A binder for this site, on a bacterial polymerase nucleotidyl transferase domain-containing protein, had to deal with a chemically mixed surface. Its helices displayed tyrosines, histidines and aliphatic side chains among lysines and glutamates, so covering the greasy parts also meant accommodating charges of both signs.

The target sequence: MKRIVLHNDTSHQLTKTTLINFLQSNKEYFKYKYGVIRIGLFGSFAKNKYTSTSDIDLIIMMENEKKNIHNYLAFKKELEHILKRKVDIGFEHTIKKSVKDEILKDIIYV

The starting antibody Fv: VH: EVQLVESGGGLMRPGGSLKLSCAASGFTFSDYDMSWVRQTPEKRLEWVAYIQAILGLKYYADTEKGRFTISRDNAKNTLYLQLSSLKIEDTAMYYCVRGGEYSLFKLYWGQGTSVTVSS VL: DIKMTQSPSSMYASLGERVTFTCKASQDVYIAVSWFQQRPGKSPKTLIYRANFLDDGVPSRFSGSGSGQDYSLTISSLEYEDMGVYFCLQDLKFPYTFGGGTKLELK

Modelled complex:
Amino acid sequence: MKRIVLHNDTSHQLTKTTLINFLQSNKEYFKYKYGVIRIGLFGSFAKNKYTSTSDIDLIIMMENEKKNIHNYLAFKKELEHILKRKVDIGFEHTIKKSVKDEILKDIIYV
Amino acid sequence: EVQLVESGGGLMRPGGSLKLSCAASGFTFSDYDMSWVRQTPEKRLEWVAYIQAILGLKYYADTEKGRFTISRDNAKNTLYLQLSSLKIEDTAMYYCVRGGEYSLFKLYWGQGTSVTVSS
Amino acid sequence: DIKMTQSPSSMYASLGERVTFTCKASQDVYIAVSWFQQRPGKSPKTLIYRANFLDDGVPSRFSGSGSGQDYSLTISSLEYEDMGVYFCLQDLKFPYTFGGGTKLELK
């Protein structure tokens, strides 16, 4: 099998549960490869309101030594390739105060 | 169809210089990290140099110690490796290698170009 | 640098046999392992990435597994075209490093 967890979107394999399991099982890989040390899921997937076309919304923290545009884009592109979905990634420190409380209500840290 | 075609190899004496080229086609060259990997006569594979797509940062294996320079020309879809102060142990087949978009997620290998250094 | 050790350096097998290649990393590489096949006179070709993902166009008789420091590549039923040298690679941390390779020959 060419994929371990997910097929293309027409198979409808991506759920909140499979997404969380994937992120959890690859957490150390993301940390040591890209410097991603914390991953929070929010938005429609976290709320169980996603559709077959919903974007995946993440908030991350990166370790300082690896925090650069190359590692950010590499992480984002690998996720999009494997998950077959657009992935929107923000940093905790860049979240506007007015939106922060709503995001934190439903955030799921992996 | 993705293609990577290396050229510029040849027979050189120690201390010489040589510039290798890799012509890329079939993909958006500027989106991909690119590398040079060499295979010695003993068939060992060694990573030589790596250049990032976006930041243009360059990384070299310790054995090269400033003798080699990787560069890219995105307008020409071409990757380069400048070899200087050649040594006998630099004898190898040199491969152009494409990684994934901004990562080495999946590798695609070129055909190779041969460099022989002998006295 | 992370050292990748492949053993044995050569193996012999018959058509139809199950063949397993092994690769040991000097430290945990967190599934950042790829496998390559090099047929005689050809450049390397990617078989497996991220320890167990099959690259496009690779026959399903190939599979990868492993975690931590220990990884393997398996051919479920050897075919004539599978002759060549098999390499592992870690791409967790630069410099990215290859194993020494295992040559597969027919008995």

Every structure and effect here was computed, not measured, with outcomes reflecting how well a predicted interface was rated. Numbering runs sequentially along each chain; antibody residues carry VH or VL, and unlabelled residues are the target's.

At the start, the VH loops lay along the stretch from Ile69 to His81, while VL covered Glu28, Tyr29 and Tyr32 and made salt bridges to Lys33 and Glu78. Each variant was built on, and compared with, the best design so far, the incumbent.

The first mutation was VL Leu92→Ile, in CDR-L3, where the leucine rested against Tyr32. Predicted binding to the target was higher, and the variant became the incumbent. Isoleucine kept Tyr32 and also reached Tyr29 and Lys33, although VH Tyr50 lost a hydrogen bond to His70. Branching closer to the backbone probably suited this patch of rings and lysine stalk.

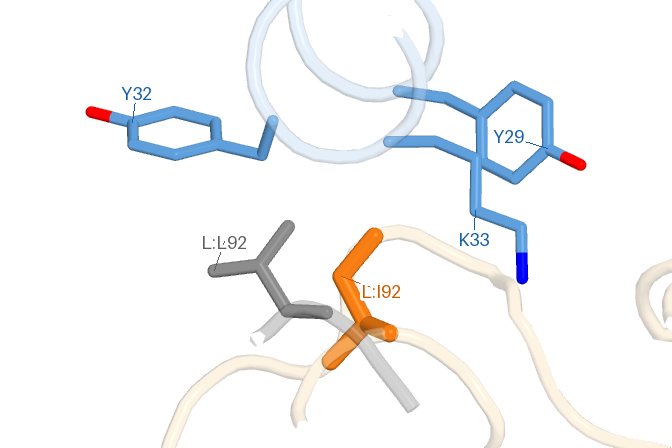
VL Leu92→Ile beside Tyr29, Tyr32 and Lys33, with the old side chain gray, the new one orange and target residues blue. These views use one predicted model apiece and draw its polar contacts as dashes; the discussion ignores those that don't recur across predictions.

VL Arg50→Tyr + VL Asn52→Glu changed CDR-L2. The arginine had hydrogen-bonded to Asn26, leaned on Tyr29 and formed a salt bridge with Glu78, while the asparagine touched Val5. The prediction marked this as probably a far worse binder, with no reliable placement on the target. Removing a positive charge near Glu78 while adding a negative one to the loop may have been responsible.

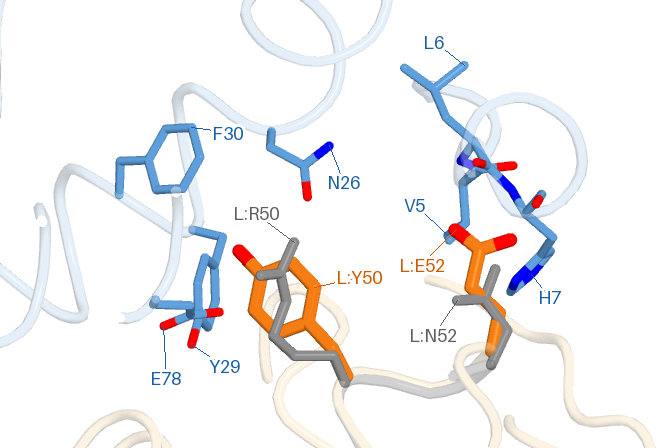
VL Arg50→Tyr + VL Asn52→Glu laid onto the incumbent's pose, near Val5, Asn26, Tyr29 and Glu78.

Next came VH Tyr50→His + VH Leu55→Gly + VH Gly100→Val. In CDR-H2, the tyrosine only grazed His70 and the leucine lay against Asn68, Ile69 and His70; the CDR-H3 glycine had no stable contact. According to the structural model, the trio greatly increased binding, and all three mutations were carried forward.

Neither new CDR-H2 residue held on to the target, but VH Ile54 shifted from Leu73 to Ile69 and His70. VH Val100 met His81 and VH Glu101 hydrogen-bonded to it, as VH Phe105 and VH Lys106 let go. The loops may have settled into a better fit, though no single mutation could be credited.

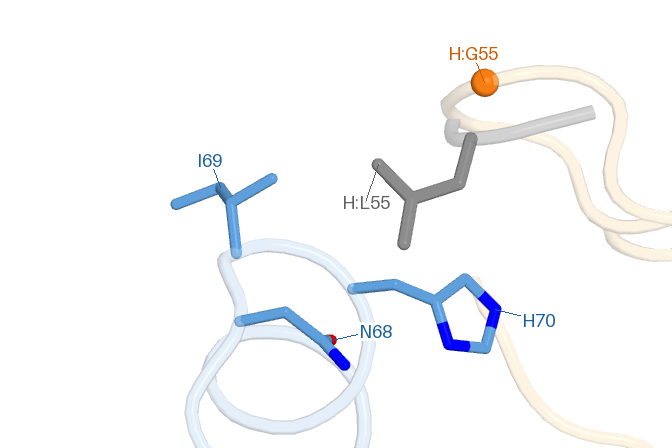
VH Leu55→Gly beside Asn68, Ile69 and His70.

VH Asp33→Tyr + VH Phe105→Arg replaced a CDR-H1 aspartate hydrogen-bonded to His70 and a CDR-H3 ring lying against Glu78 and Ile82. Against the incumbent, predicted affinity was far lower, and no convincing complex emerged. Tyrosine might have crowded His70, or arginine might have been a poor neighbour for the nonpolar Ile82.

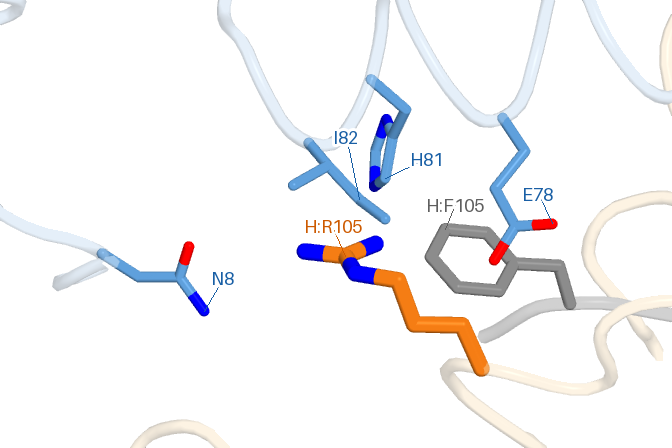
VH Phe105→Arg near Glu78, His81 and Ile82.

VH Tyr102→Arg altered a CDR-H3 residue that spanned Leu73, Ala74 and Lys77 and made a backbone hydrogen bond to His70. For this mutation alone, computed binding was far lower. Arginine still touched Leu73 and Ala74 but lost Lys77 and the hydrogen bond, and its loop neighbours lost their hold on His81 and Ile82. A ring can lie along a lysine's hydrocarbon stalk, whereas another positive charge was probably unwelcome there.

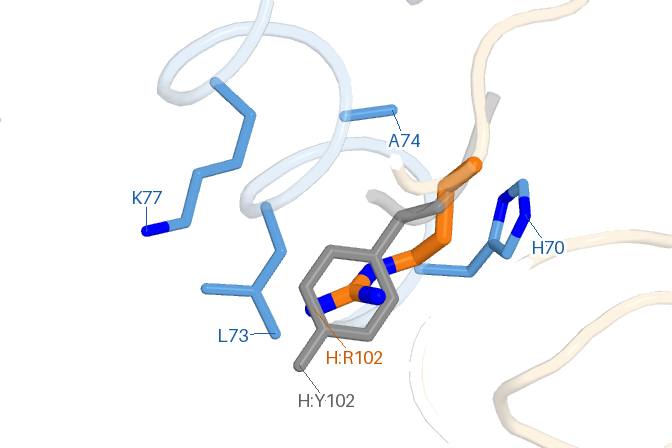
VH Tyr102→Arg with His70, Leu73, Ala74 and Lys77.

In VH Phe105→Asp + VL Leu54→Asp + VL Tyr96→Ile, the phenylalanine had covered Glu78 and Ile82, while the leucine just brushed Asn8 and the tyrosine Lys33. This was predicted to be a far worse binder, and it found no dependable pose. A carboxylate beside Glu78 was a plausible culprit, but the other mutations could also have contributed.

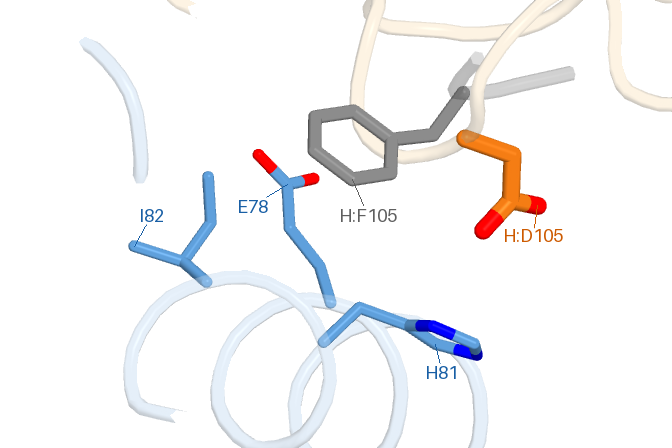
VH Phe105→Asp laid onto the incumbent's pose, beside Glu78, His81 and Ile82.

VL Tyr96→Gln changed only that CDR-L3 tyrosine, with its marginal touch on Lys33. According to the model, the mutation decreased binding. Glutamine made no lasting target contact, and VL Phe53 picked up Asn8. The contacts did little to explain the loss; the ring may have supported the surrounding loops.

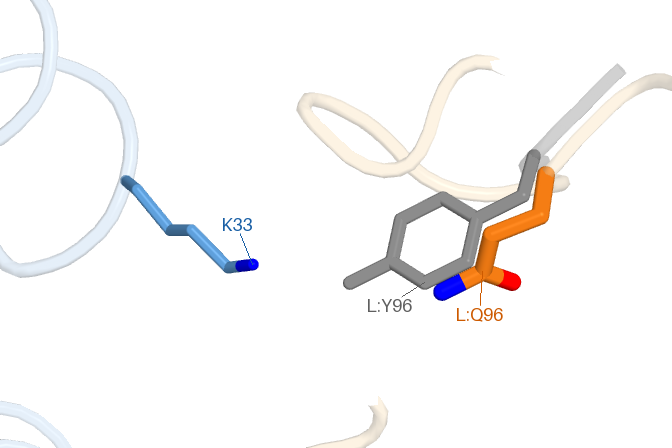
VL Tyr96→Gln near Lys33.

VH Ser103→Asn + VL Phe53→Leu exchanged a serine hydrogen-bonded to Tyr34 and a ring that touched Val5, Leu6, His7 and Ile82. Predicted affinity was similar to the incumbent's, and neither mutation was kept. Asparagine preserved the Tyr34 bond and added one to the backbone of Ala74, while leucine retained only Ile82. Gains and losses may have cancelled, or neither change mattered much.

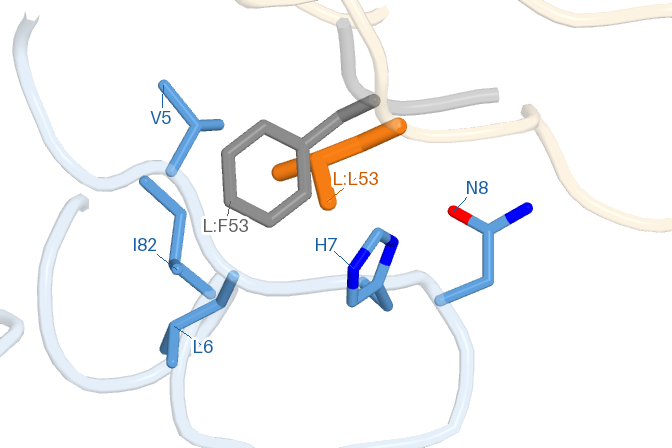
VL Phe53→Leu with Val5, Leu6, His7 and Ile82.

VL Arg50→Phe + VL Leu54→Gln returned to CDR-L2. The arginine now hydrogen-bonded to Tyr29 and paired with Glu78, though it also sat near the like charge of Lys33; the leucine skimmed Asn8. Modelled binding was lower. Phenylalanine settled against Tyr29 and Ile82, and glutamine gained a backbone hydrogen bond with Asn8. These apparently failed to replace the salt bridge, consistent with the earlier aromatic substitution, although neither variant changed the arginine alone.

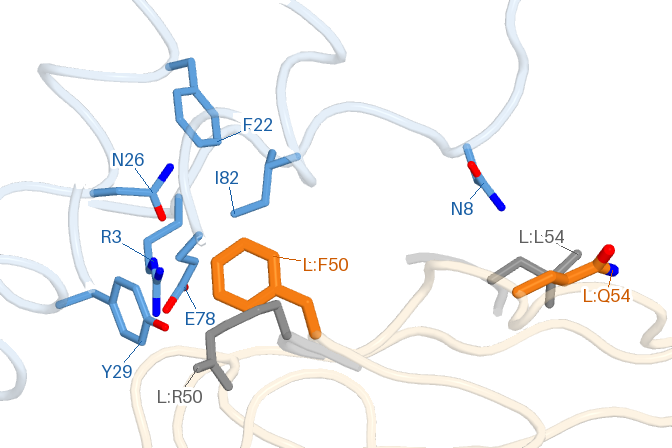
VL Arg50→Phe + VL Leu54→Gln near Asn8, Asn26, Tyr29, Glu78 and Ile82.

VH Val100→Ser + VH Glu101→Asp + VL Ile92→Leu involved the valine on His81, the glutamate that touched Lys77 and bonded to His81, and the isoleucine on Tyr29, Tyr32 and Lys33. The prediction pointed to a far worse binder. Serine made no steady contact, the shorter aspartate kept only Lys77, and leucine gave up Tyr29. Leucine had already fared worse than isoleucine here, and the shortened CDR-H3 side chains may have added to the cost.

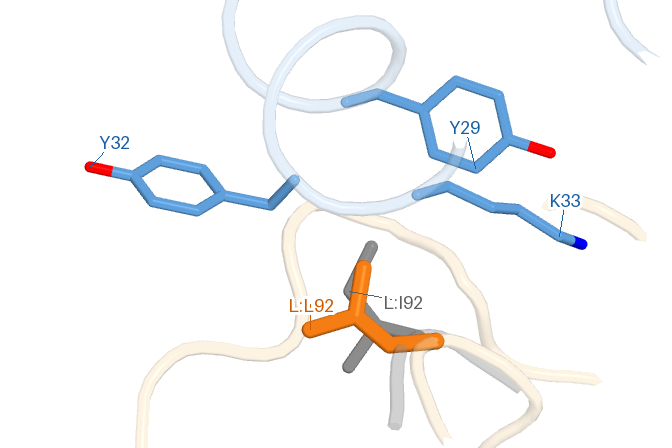
VL Ile92→Leu beside Tyr29, Tyr32 and Lys33.

VL Tyr96→Arg put a positive charge in place of the ring that grazed Lys33. In the structural model, this decreased binding. Arginine formed no persistent contact with the target. Since neutral glutamine had also done worse, losing the ring seemed a likelier explanation than charge repulsion alone.

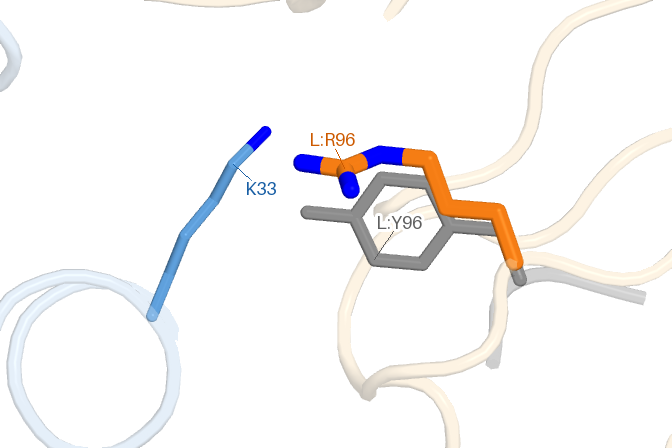
VL Tyr96→Arg near Lys33.

VH Tyr102→Val + VH Phe105→Arg replaced the CDR-H3 rings, one on Leu73, Ala74 and Lys77, the other on Glu78 and Ile82. Expected affinity was far below the incumbent's, and the antibody could not be placed with confidence. The loop had probably lost too much flat packing surface, in keeping with every earlier variant at either position.

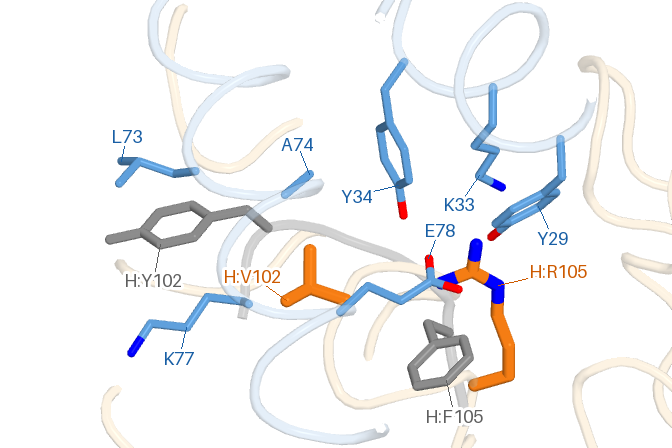
VH Tyr102→Val + VH Phe105→Arg laid onto the incumbent's pose, near Leu73, Ala74, Lys77 and Glu78.

VH Val100→Lys + VL Ala32→Gly + VL Pro95→Gln changed the valine on His81, a CDR-L1 alanine on Tyr29 and a proline with no regular target contact. For this set, predicted binding was lower. Lysine still reached His81, but VH Glu101 lost its hydrogen bond there; glycine scarcely met Tyr29, and glutamine stayed clear of the target. Thinner packing or looser VL loops could have accounted for the drop.

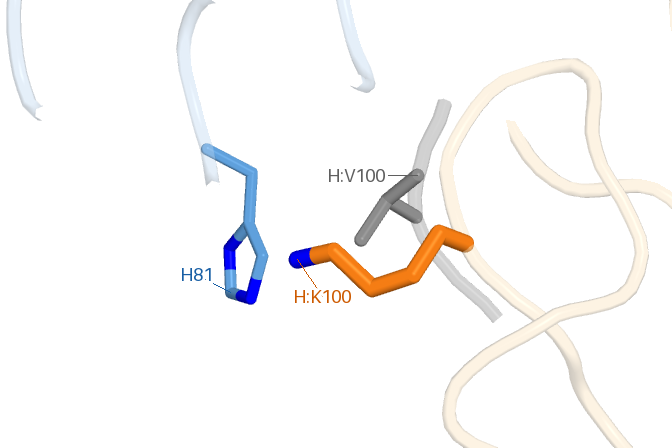
VH Val100→Lys beside His81.

VH Asp33→Thr + VL Ile31→Thr replaced the aspartate bonded to His70 and a CDR-L1 isoleucine that only just reached Asn26. This was computed to be probably a better binder, and it became the incumbent. VH Thr33 hardly touched His70, so the aspartate's hydrogen bond appeared dispensable, while VL Thr31 rested against Arg3. CDR-H3 also adjusted: VH Ser103 met Ala74, and VH Phe105 and VH Lys106 returned to His81 as VH Glu101 released it. Which threonine drove the gain remained unresolved.

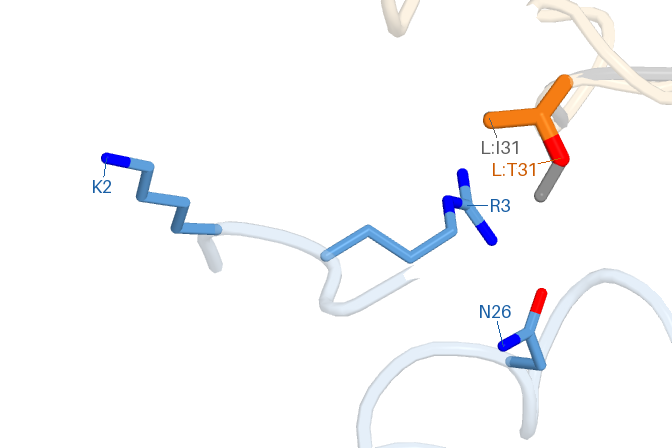
VL Ile31→Thr near Lys2, Arg3 and Asn26.

VH Ile54→Leu + VH Ser103→Arg changed the isoleucine on Ile69 and the serine that bonded to Tyr34 and sat against Ala74. According to the model, the pair sharply decreased binding, leaving no credible pose. Asparagine had been accommodated in the serine's place, so arginine's length and charge were suspects, though the leucine could not be cleared.

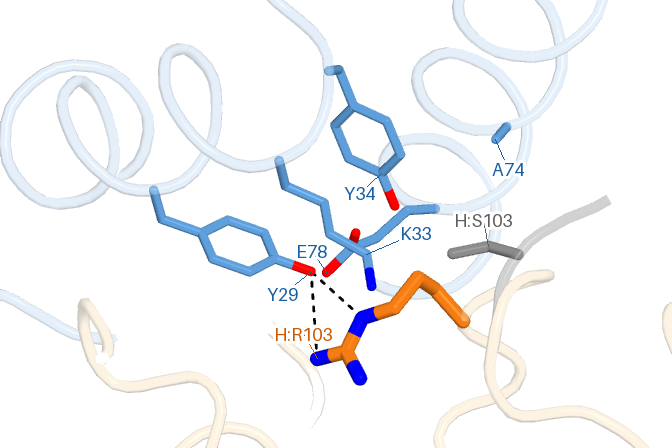
VH Ser103→Arg among Tyr29, Lys33, Tyr34, Ala74 and Glu78.

VL Ala32→Met lengthened the small side chain that sat against Tyr29. Relative to the incumbent, predicted affinity was far lower, with no well-defined complex. There was probably room for a methyl group against that ring but not for a methionine.

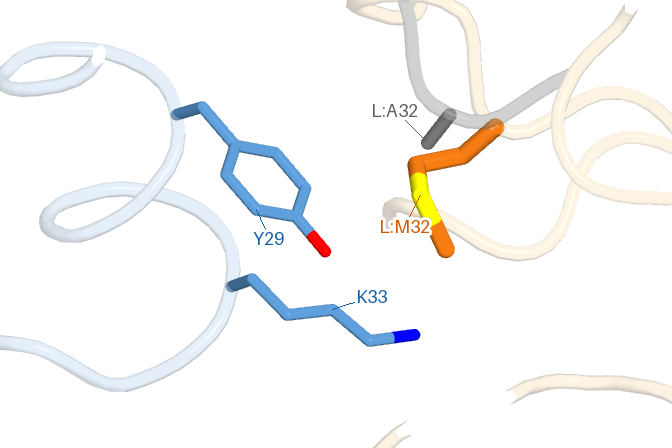
VL Ala32→Met beside Tyr29 and Lys33.

The best design overall combined VH Asp33→Thr + VH Tyr50→His + VH Leu55→Gly + VH Gly100→Val with VL Ile31→Thr + VL Leu92→Ile. Its interface was confidently modelled, and its predicted binding was far better than at the start.

Its sequence: VH: EVQLVESGGGLMRPGGSLKLSCAASGFTFSDYTMSWVRQTPEKRLEWVAHIQAIGGLKYYADTEKGRFTISRDNAKNTLYLQLSSLKIEDTAMYYCVRGVEYSLFKLYWGQGTSVTVSS VL: DIKMTQSPSSMYASLGERVTFTCKASQDVYTAVSWFQQRPGKSPKTLIYRANFLDDGVPSRFSGSGSGQDYSLTISSLEYEDMGVYFCLQDIKFPYTFGGGTKLELK

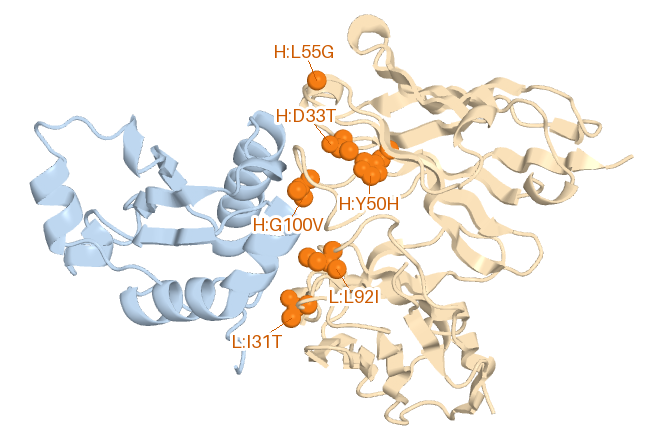
The whole final complex, with the target pale blue, the binder pale orange and side chains that differ from the start as orange spheres.

For this target, the predictions favored aromatic packing from CDR-H3, with VH Tyr102 across Leu73, Ala74 and Lys77 and, on less direct evidence, VH Phe105 against Glu78 and His81. Between them, they favored a compact polar residue at VH position 103 to bond with Tyr34. Around Tyr29, Tyr32 and Lys33, they favored branched VL Ile92 and small VL Ala32, and they preferred tyrosine at VL position 96 despite its slight contact. Variants that removed VL Arg50, the partner of Glu78, did worse, while VL Tyr30 on the target's tyrosines and the VL Asp91 salt bridge to Lys33 persisted untested.

There seemed to be more freedom near His70, where smaller residues at VH positions 33, 50 and 55 appeared in improved combinations. The predictions argued against trading the CDR-H3 rings for charges, replacing VL Arg50 with an aromatic, or forcing long side chains into VL position 32 and, more tentatively, VH position 103.